# Side-chain swaps in a minibinder against archaeal ribonuclease P protein component 2

The target was ribonuclease P protein component 2 from Archaea.

Target sequence: MKDKPLPKSLREKKRYIAFQAYGQGIDQKAIGKAIYTSAGRLLGRLEMAKAGISIITFDEKTKKGILRVSTKYADHAKASLLFIQSIDDQETIVHSLVSSGMLKKAKAVLV

Starting binder: MSERERLVEEYVELAEFLEELGADPEDLAELVRAVDEAESVEDMARRRIPSLERIADGLDRLRQ

The two are predicted to dock like this:
């Protein structure tokens, strides 16, 4: 079944947050698990389901990536990054670089 | 403006956000002090900030 897409004004709005990690040996699976775990601690189960956090991409060389989240929870997602203090027992900082409703704008900082 | 200074500002913004959520002011002050005392981003990463864990635990309790 193929329904017409809803008008943009009626669709749930998303934010794309570009982020940077500092640490050794971080892969996409590890950073994704760390982000989901931290966001879960901050939001709890019900709100986490509403936030809909998704890792769009992560460059393991530059340690920059993009996550997508419901606009209502963008500040919670950004906060959850700073709660990460280690990944695989390696000291880590993760923080946001830019937040945008447009994926292309968020991707622009991943150079 | 240095990368360290920008990151310190992000932690200050985080502390303000966490205060709105009901986090303990002493833990927030400790968080800000710890990151402000770091000499570099690398130094920040080497630090383990115990107040962040207490803040996370405290916020979890407030939601219940």
């Amino acid at each position: 079944m193929k329904d017409k897409p809803l008008p943009k004004s009626l669709r749930e709005k998303k934010r794309y947050i570009a982020f940077q990690a500092y640490g050794q040996g971080i892969d996409q699976k590890a950073i994704g698990k760390a982000i989901y775990t931290s966001a879960g601690r901050l939001l709890g189960r019900l709100e986490m389901a509403k936030a809909g956090i998704s890792i769009i991409t992560f460059d393991e060389k530059t340690k920059k990536g993009i996550l997508r989240v419901s606009t209502k929870y963008a500040d919670h997602a950004k906060a959850s990054l700073l709660f990460i203090q280690s990944i695989d027992d390696q000291e880590t900082i993760v923080h946001s670089l830019v937040s945008s409703g447009m994926l292309k704008k968020a991707k622009a900082v991943l150079v | 403006m240095s990368e360290r200074e920008r990151l310190v500002e992000e932690y200050v913004e985080l502390a303000e956000f966490l205060e709105e959520l009901g986090a303990d002011p002493e833990d927030l002050a400790e968080l800000v002090r710890a990151v402000d005392e770091a000499e570099s981003v690398e130094d920040m990463a080497r630090r383990r900030i115990p107040s962040l864990e207490r803040i996370a635990d405290g916020l979890d309790r407030l939601r219940q």

All structures were computed, and each verdict reflects a prediction of the interface, not a measurement of affinity.

## The two contact helices

Round 1 applied F17K/R63Y to the starting binder, the first template. F17, in helix 1, had rested against target D75, H76 and A79, while R63, in helix 3, had hydrogen-bonded to the backbone of target R41, L42 and L43. The pair was predicted to impair binding. K17 only grazed A79, and Y63 had no stable partner. Either loss could have been responsible.

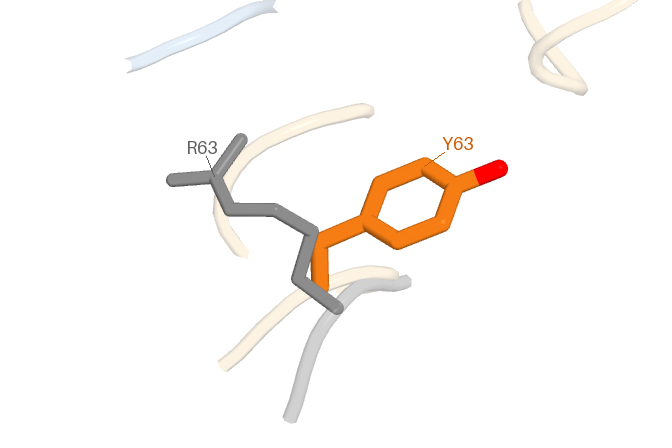
R63Y with the old binder overlaid on the new pose, the old side chain gray and the new one orange; target residues, blue in close-ups, are too distant to appear here. Each close-up shows one of several predicted models, with close polar atoms joined by dashes; the text counts only contacts that most of the models share.

In round 2, L7Q replaced a helix 1 leucine lying against the target's strand residues I93 and H95. The calculation strongly disfavored it. Q7 kept only H95, and binder E10 lost its hold on that histidine. A polar amide was probably a poor cover for this largely nonpolar patch.

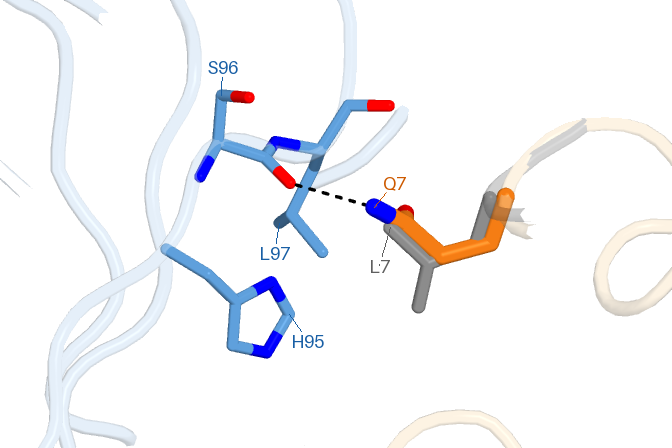
L7Q beside target H95, S96 and L97, with the old binder overlaid on the new pose.

Round 3 tested E3M near the start of helix 1, where the glutamate had hydrogen-bonded to target Y22. The swap was predicted to be harmless, though no gain, and the template stayed. M3 merely brushed Y22 and target H95, suggesting that the bond was dispensable.

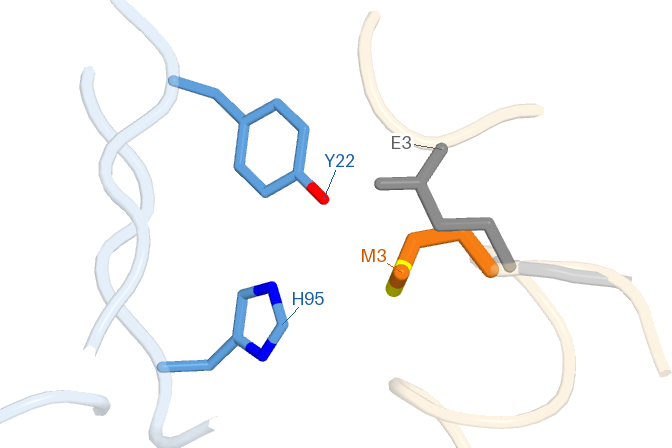
E3M near target Y22 and H95.

Round 4 combined L14I/D57Y. Binder L14 had touched target A79, L82 and F83, and D57 had formed a salt bridge with target R41. The score was essentially unchanged, and neither swap was kept. I14 contacted K78, A79 and L82, plausibly preserving enough hydrophobic cover on that target helix, while Y57 made no lasting contact.

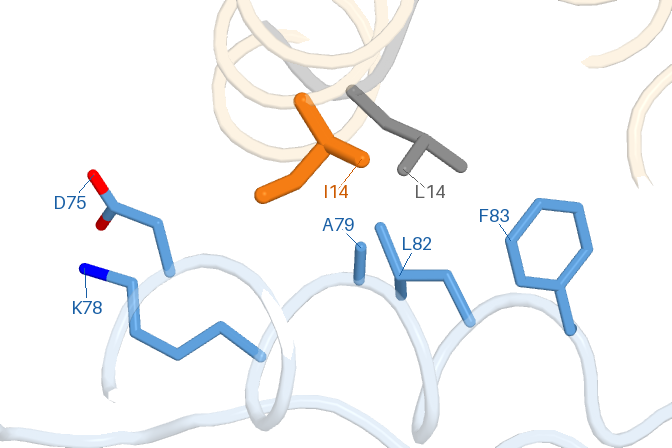
L14I among target D75, K78, A79, L82 and F83.

## Helix 3 and the target's Q85 loop

Round 5 introduced V41I/E53D in helix 3. Binder V41 had leaned on target Y22, and E53 had paired with target R41. The design was superior by the score and became the template. I41 still met Y22, the shorter D53 hydrogen-bonded to target Q85, and binder R48 gained bonds to the backbone of target I84 and T92. This network may explain the gain, which could not be assigned to either swap alone.

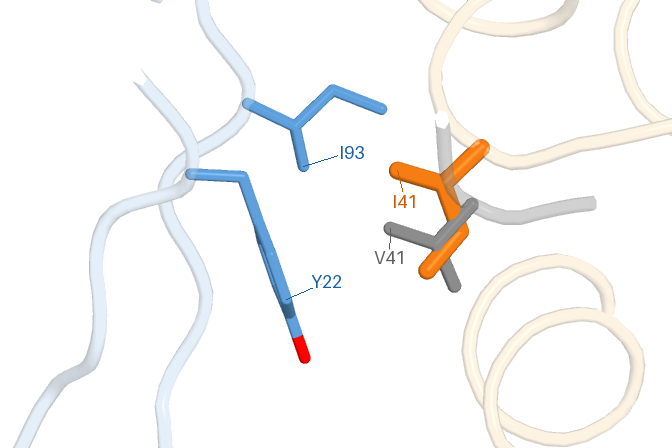
V41I next to target Y22 and I93.

Round 6 made the swap A56N, at an alanine set against target F83. By the model, this variant was less likely to bind. N56 touched F83 and target R41, but binder R48 lost its bonds to I84 and T92. The larger, polar side chain may have shifted the helix away from its earlier fit.

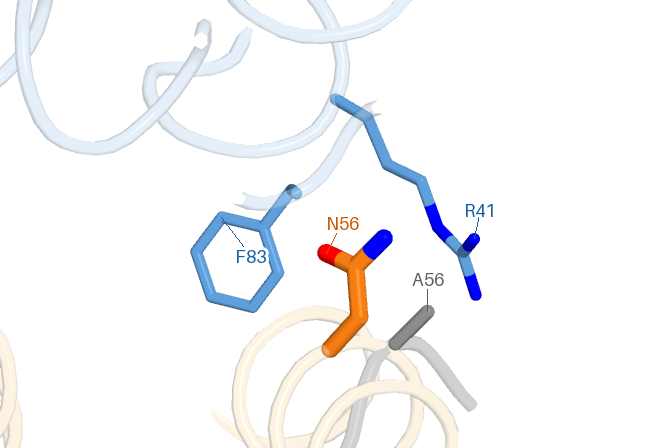
A56N beside target R41 and F83.

In round 7, R48A removed the binder arginine that hydrogen-bonded to the backbone of target I84, Q85 and T92. This was predicted to be harmful. A48 had no persistent contact, as expected of a methyl group with neither the reach nor the hydrogen-bond donors of arginine.

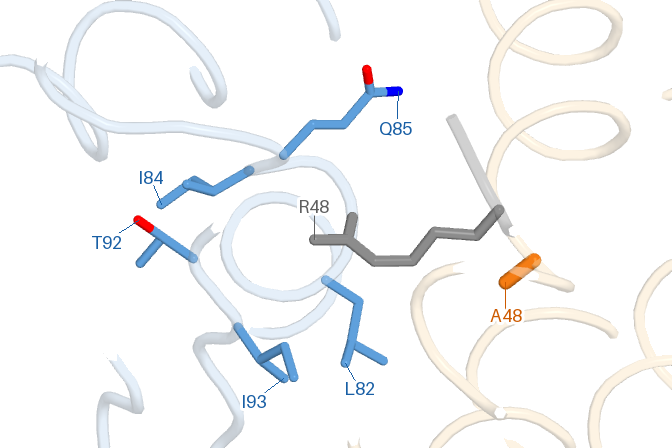
R48A facing target L82, I84, Q85, T92 and I93.

## Around target L82 and the neighboring loops

Round 8 paired Y11M/R63Y. Binder Y11 had lain against target L82 and hydrogen-bonded to its backbone, and R63 had bonded to the backbone of target R41 and L42. The variant was far inferior by the score. M11 kept the L82 contact without the bond, and Y63 only skimmed target L42 and L43. Both positions lost backbone bonds, so their shares of the damage could not be separated.

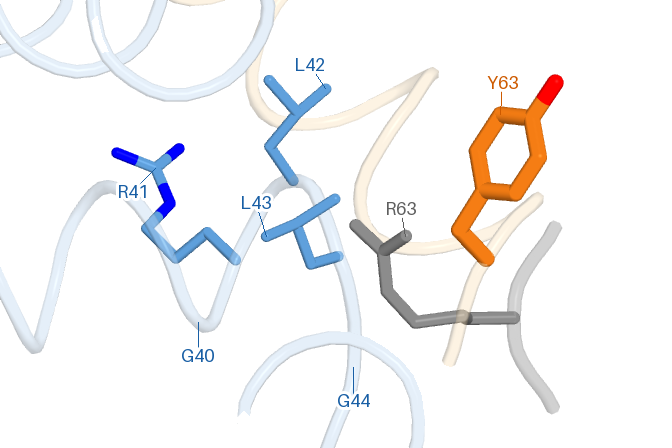
R63Y along target G40, R41, L42, L43 and G44.

Round 9 tried R48Q, again replacing the arginine bonded to the target backbone at I84, Q85 and T92. The calculation disfavored it. Q48 approached those residues only loosely. Glutamine can donate hydrogen bonds, but was probably too short to reproduce these.

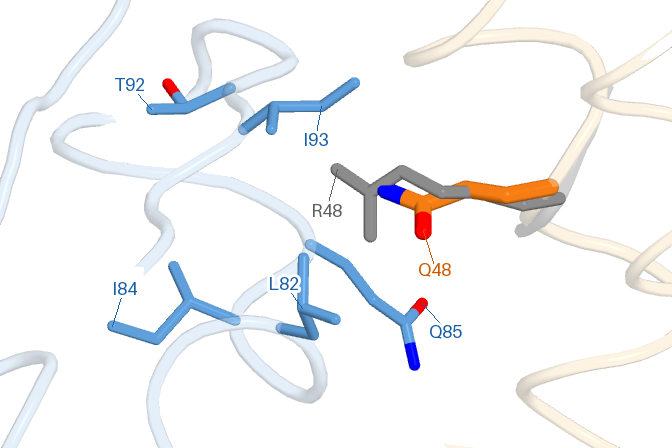
R48Q near target L82, I84, Q85, T92 and I93.

In round 10, R48E put an acid in place of the same backbone-binding arginine. Binding was predicted to be impaired. E48 scarcely reached target Q85, and binder D53 left Q85 for target R41. A carboxylate cannot donate to backbone carbonyls, and all the replacements at 48 pointed to a need for a long hydrogen-bond donor.

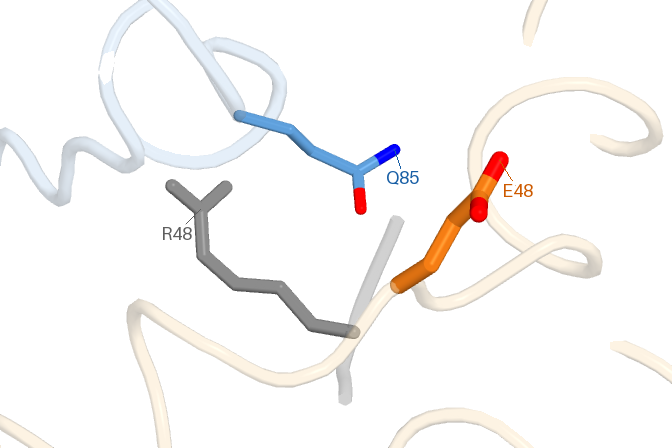
R48E near target Q85, with the old binder overlaid on the new pose.

Round 11 examined Y11L, exchanging the tyrosine that touched and hydrogen-bonded to target L82. The model rated this design much less likely to bind. L11 still met L82, but the bond was gone, and binder L7 and F17 lost target I93 and A79, respectively. Loss of the ring, the hydroxyl or both may have unsettled helix 1.

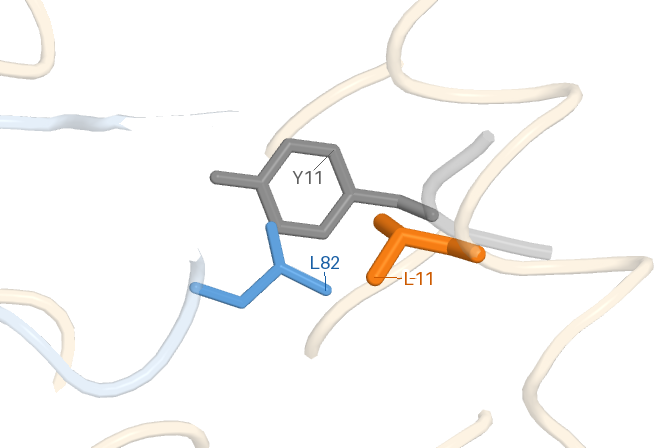
Y11L against target L82, with the old binder overlaid on the new pose.

## The edges of the interface

Round 12 introduced I49K in helix 3, where the isoleucine had contacted the target's loop residues Q85 and E91. The swap was predicted to be helpful and was carried forward. K49 made only a glancing contact with Q85, while binder I41 and R48 gained contact with target I93. Lysine may suit these polar surroundings better, but its own contacts did not explain the gain.

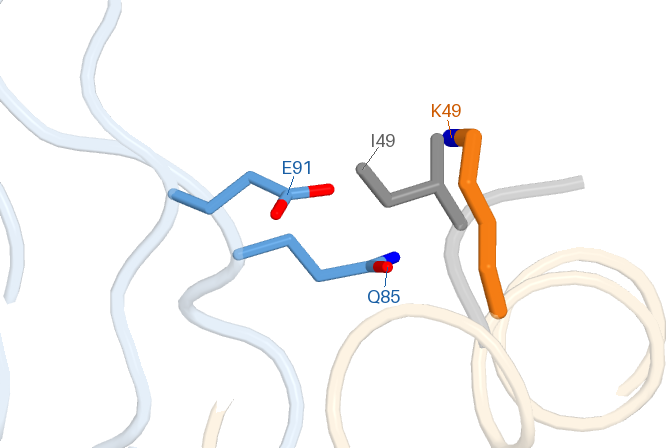
I49K near target Q85 and E91.

In round 13, D60E lengthened a helix 3 aspartate that lay against target R41 and formed a salt bridge with it. The calculation showed no real preference, and D60 was retained. E60 kept the bridge, so either acid appeared able to meet the flexible arginine.

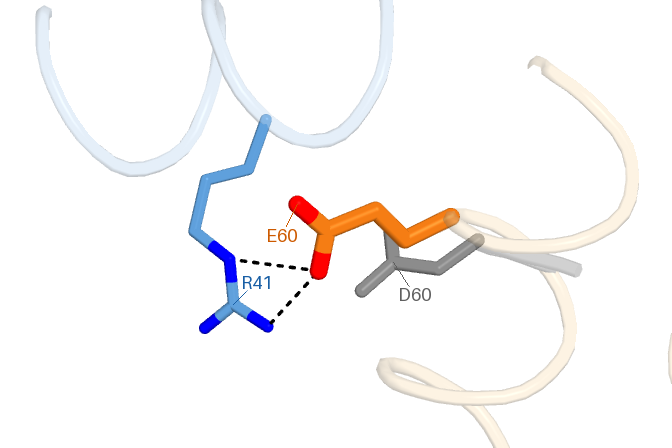
D60E beside target R41.

Round 14 tested L21Q at a helix 1 leucine only lightly in contact with target L42 and H76. It was predicted to be very harmful. Q21 held no contact, and binder F17 and L14 lost target D75 and K78, respectively. The leucine's faint contacts hardly accounted for so large an effect; it may have supported the binder's own helix packing.

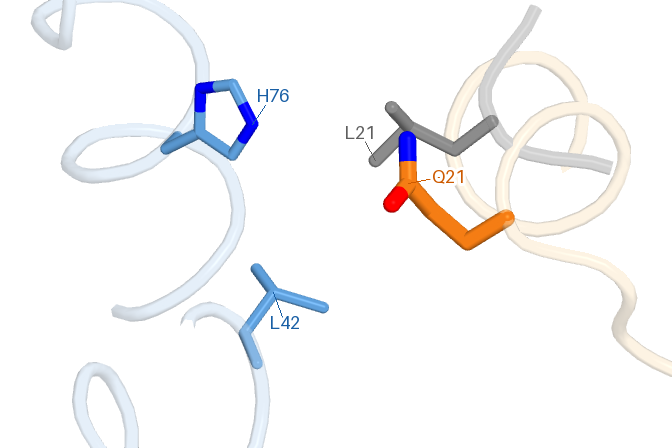
L21Q near target L42 and H76.

## The target's strands and the adjoining helix

Round 15 shortened a helix 1 side chain with E10S, at a glutamate then hydrogen-bonded to target S96. The calculation favored the swap, and it joined the template. S10 sat against target H95 and hydrogen-bonded to it, while binder L7 gained target Y22. A small hydroxyl side chain probably let the helix fit more snugly against the strands.

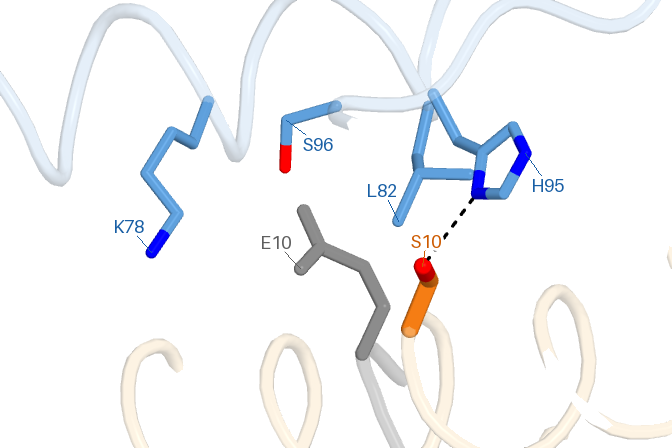
E10S among target K78, L82, H95 and S96.

In round 16, L52Y enlarged a helix 3 leucine nestled against target F83 and Q85. The result was markedly inferior by the score. Y52 kept both contacts and added a hydrogen bond to the backbone of target L82, but the binder's S10 bond to H95 and M44 contact with I93 disappeared. The ring may have pried the binder off the target's strands, outweighing the local gain.

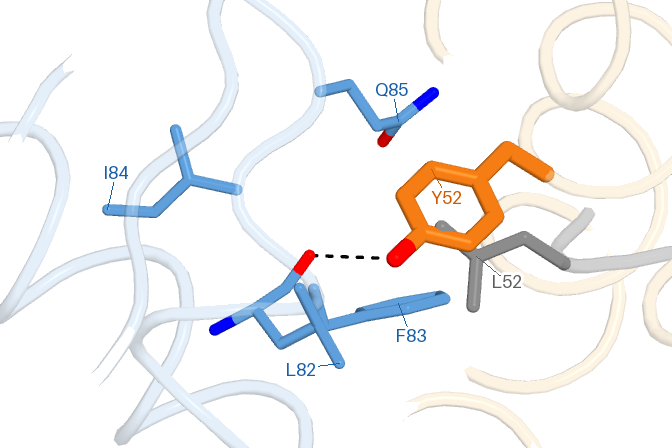
L52Y beside target L82, F83, I84 and Q85.

Round 17 combined L7F/E13T in helix 1. L7 had contacted target Y22 and H95, whereas E13 had only just reached target K78. The pair was predicted to impair binding severely. F7 added target I93 and T13 had no stable partner, while binder S10 lost its bond to H95 and L14 lost target L82. Crowding by the ring was plausible, although T13, a poorer helix former, could also have contributed.

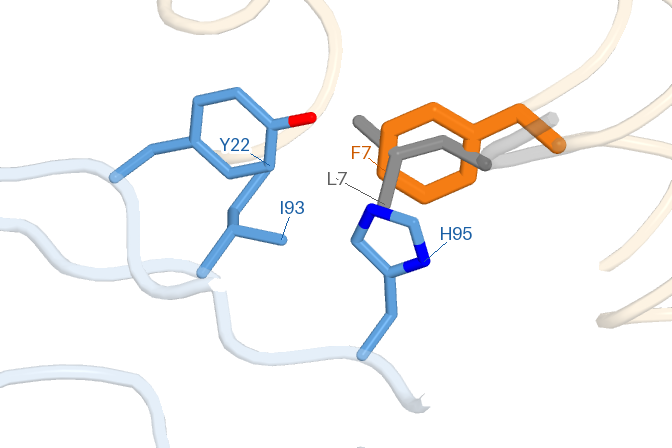
L7F against target Y22, I93 and H95.

Round 18 removed a hydroxyl with Y11F, at a tyrosine that in this template touched target L82 without hydrogen-bonding to it. The swap was predicted to be neutral and was not adopted. F11 kept the contact. Set beside Y11L, this suggested that the aromatic ring mattered more than the hydroxyl.

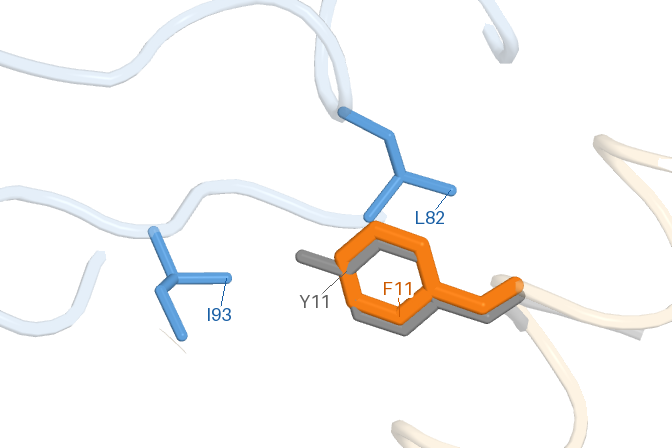
Y11F near target L82 and I93.

## What the target wants from a binder

The best design was the template from round 15, carrying E10S/V41I/I49K/E53D. It was far superior to the starting binder by the score, and its interface was predicted with confidence.

Final binder: MSERERLVESYVELAEFLEELGADPEDLAELVRAVDEAESIEDMARRRKPSLDRIADGLDRLRQ

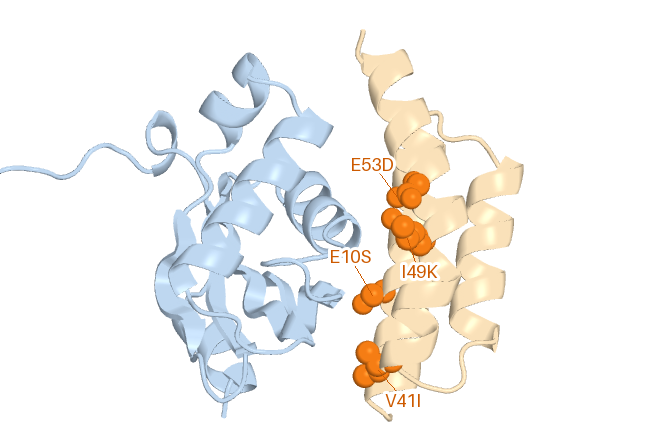
The final complex, with the target pale blue, the binder pale orange and the side chains that differ from the start shown as orange spheres.

The predictions favored a hydrophobic face with closely matched side-chain sizes. Binder L7, I41, M44 and A45 covered the target's strands at Y22, I93 and H95, while Y11, L14, F17, L18, L52, I55, A56 and L59 covered the target helix around A79, L82 and F83. Among the variants tried, the calculation preferred leucine at 7, 21 and 52, an aromatic ring at 11 and alanine at 56.

Around that face, the predictions favored arginine at 48 to bond to the target backbone near I84 and T92, a small serine at 10 for target H95, and lysine over isoleucine at 49. D53, introduced together with I41, bonded to target Q85, and either acid at 60 paired with target R41. F17 and R63 seemed worth keeping, although neither was changed alone.

By the model, the changes to avoid were polar amides at 7, 21 or 56, a shorter or acidic residue at 48, loss of the ring at 11, and extra bulk at 52 or possibly 7.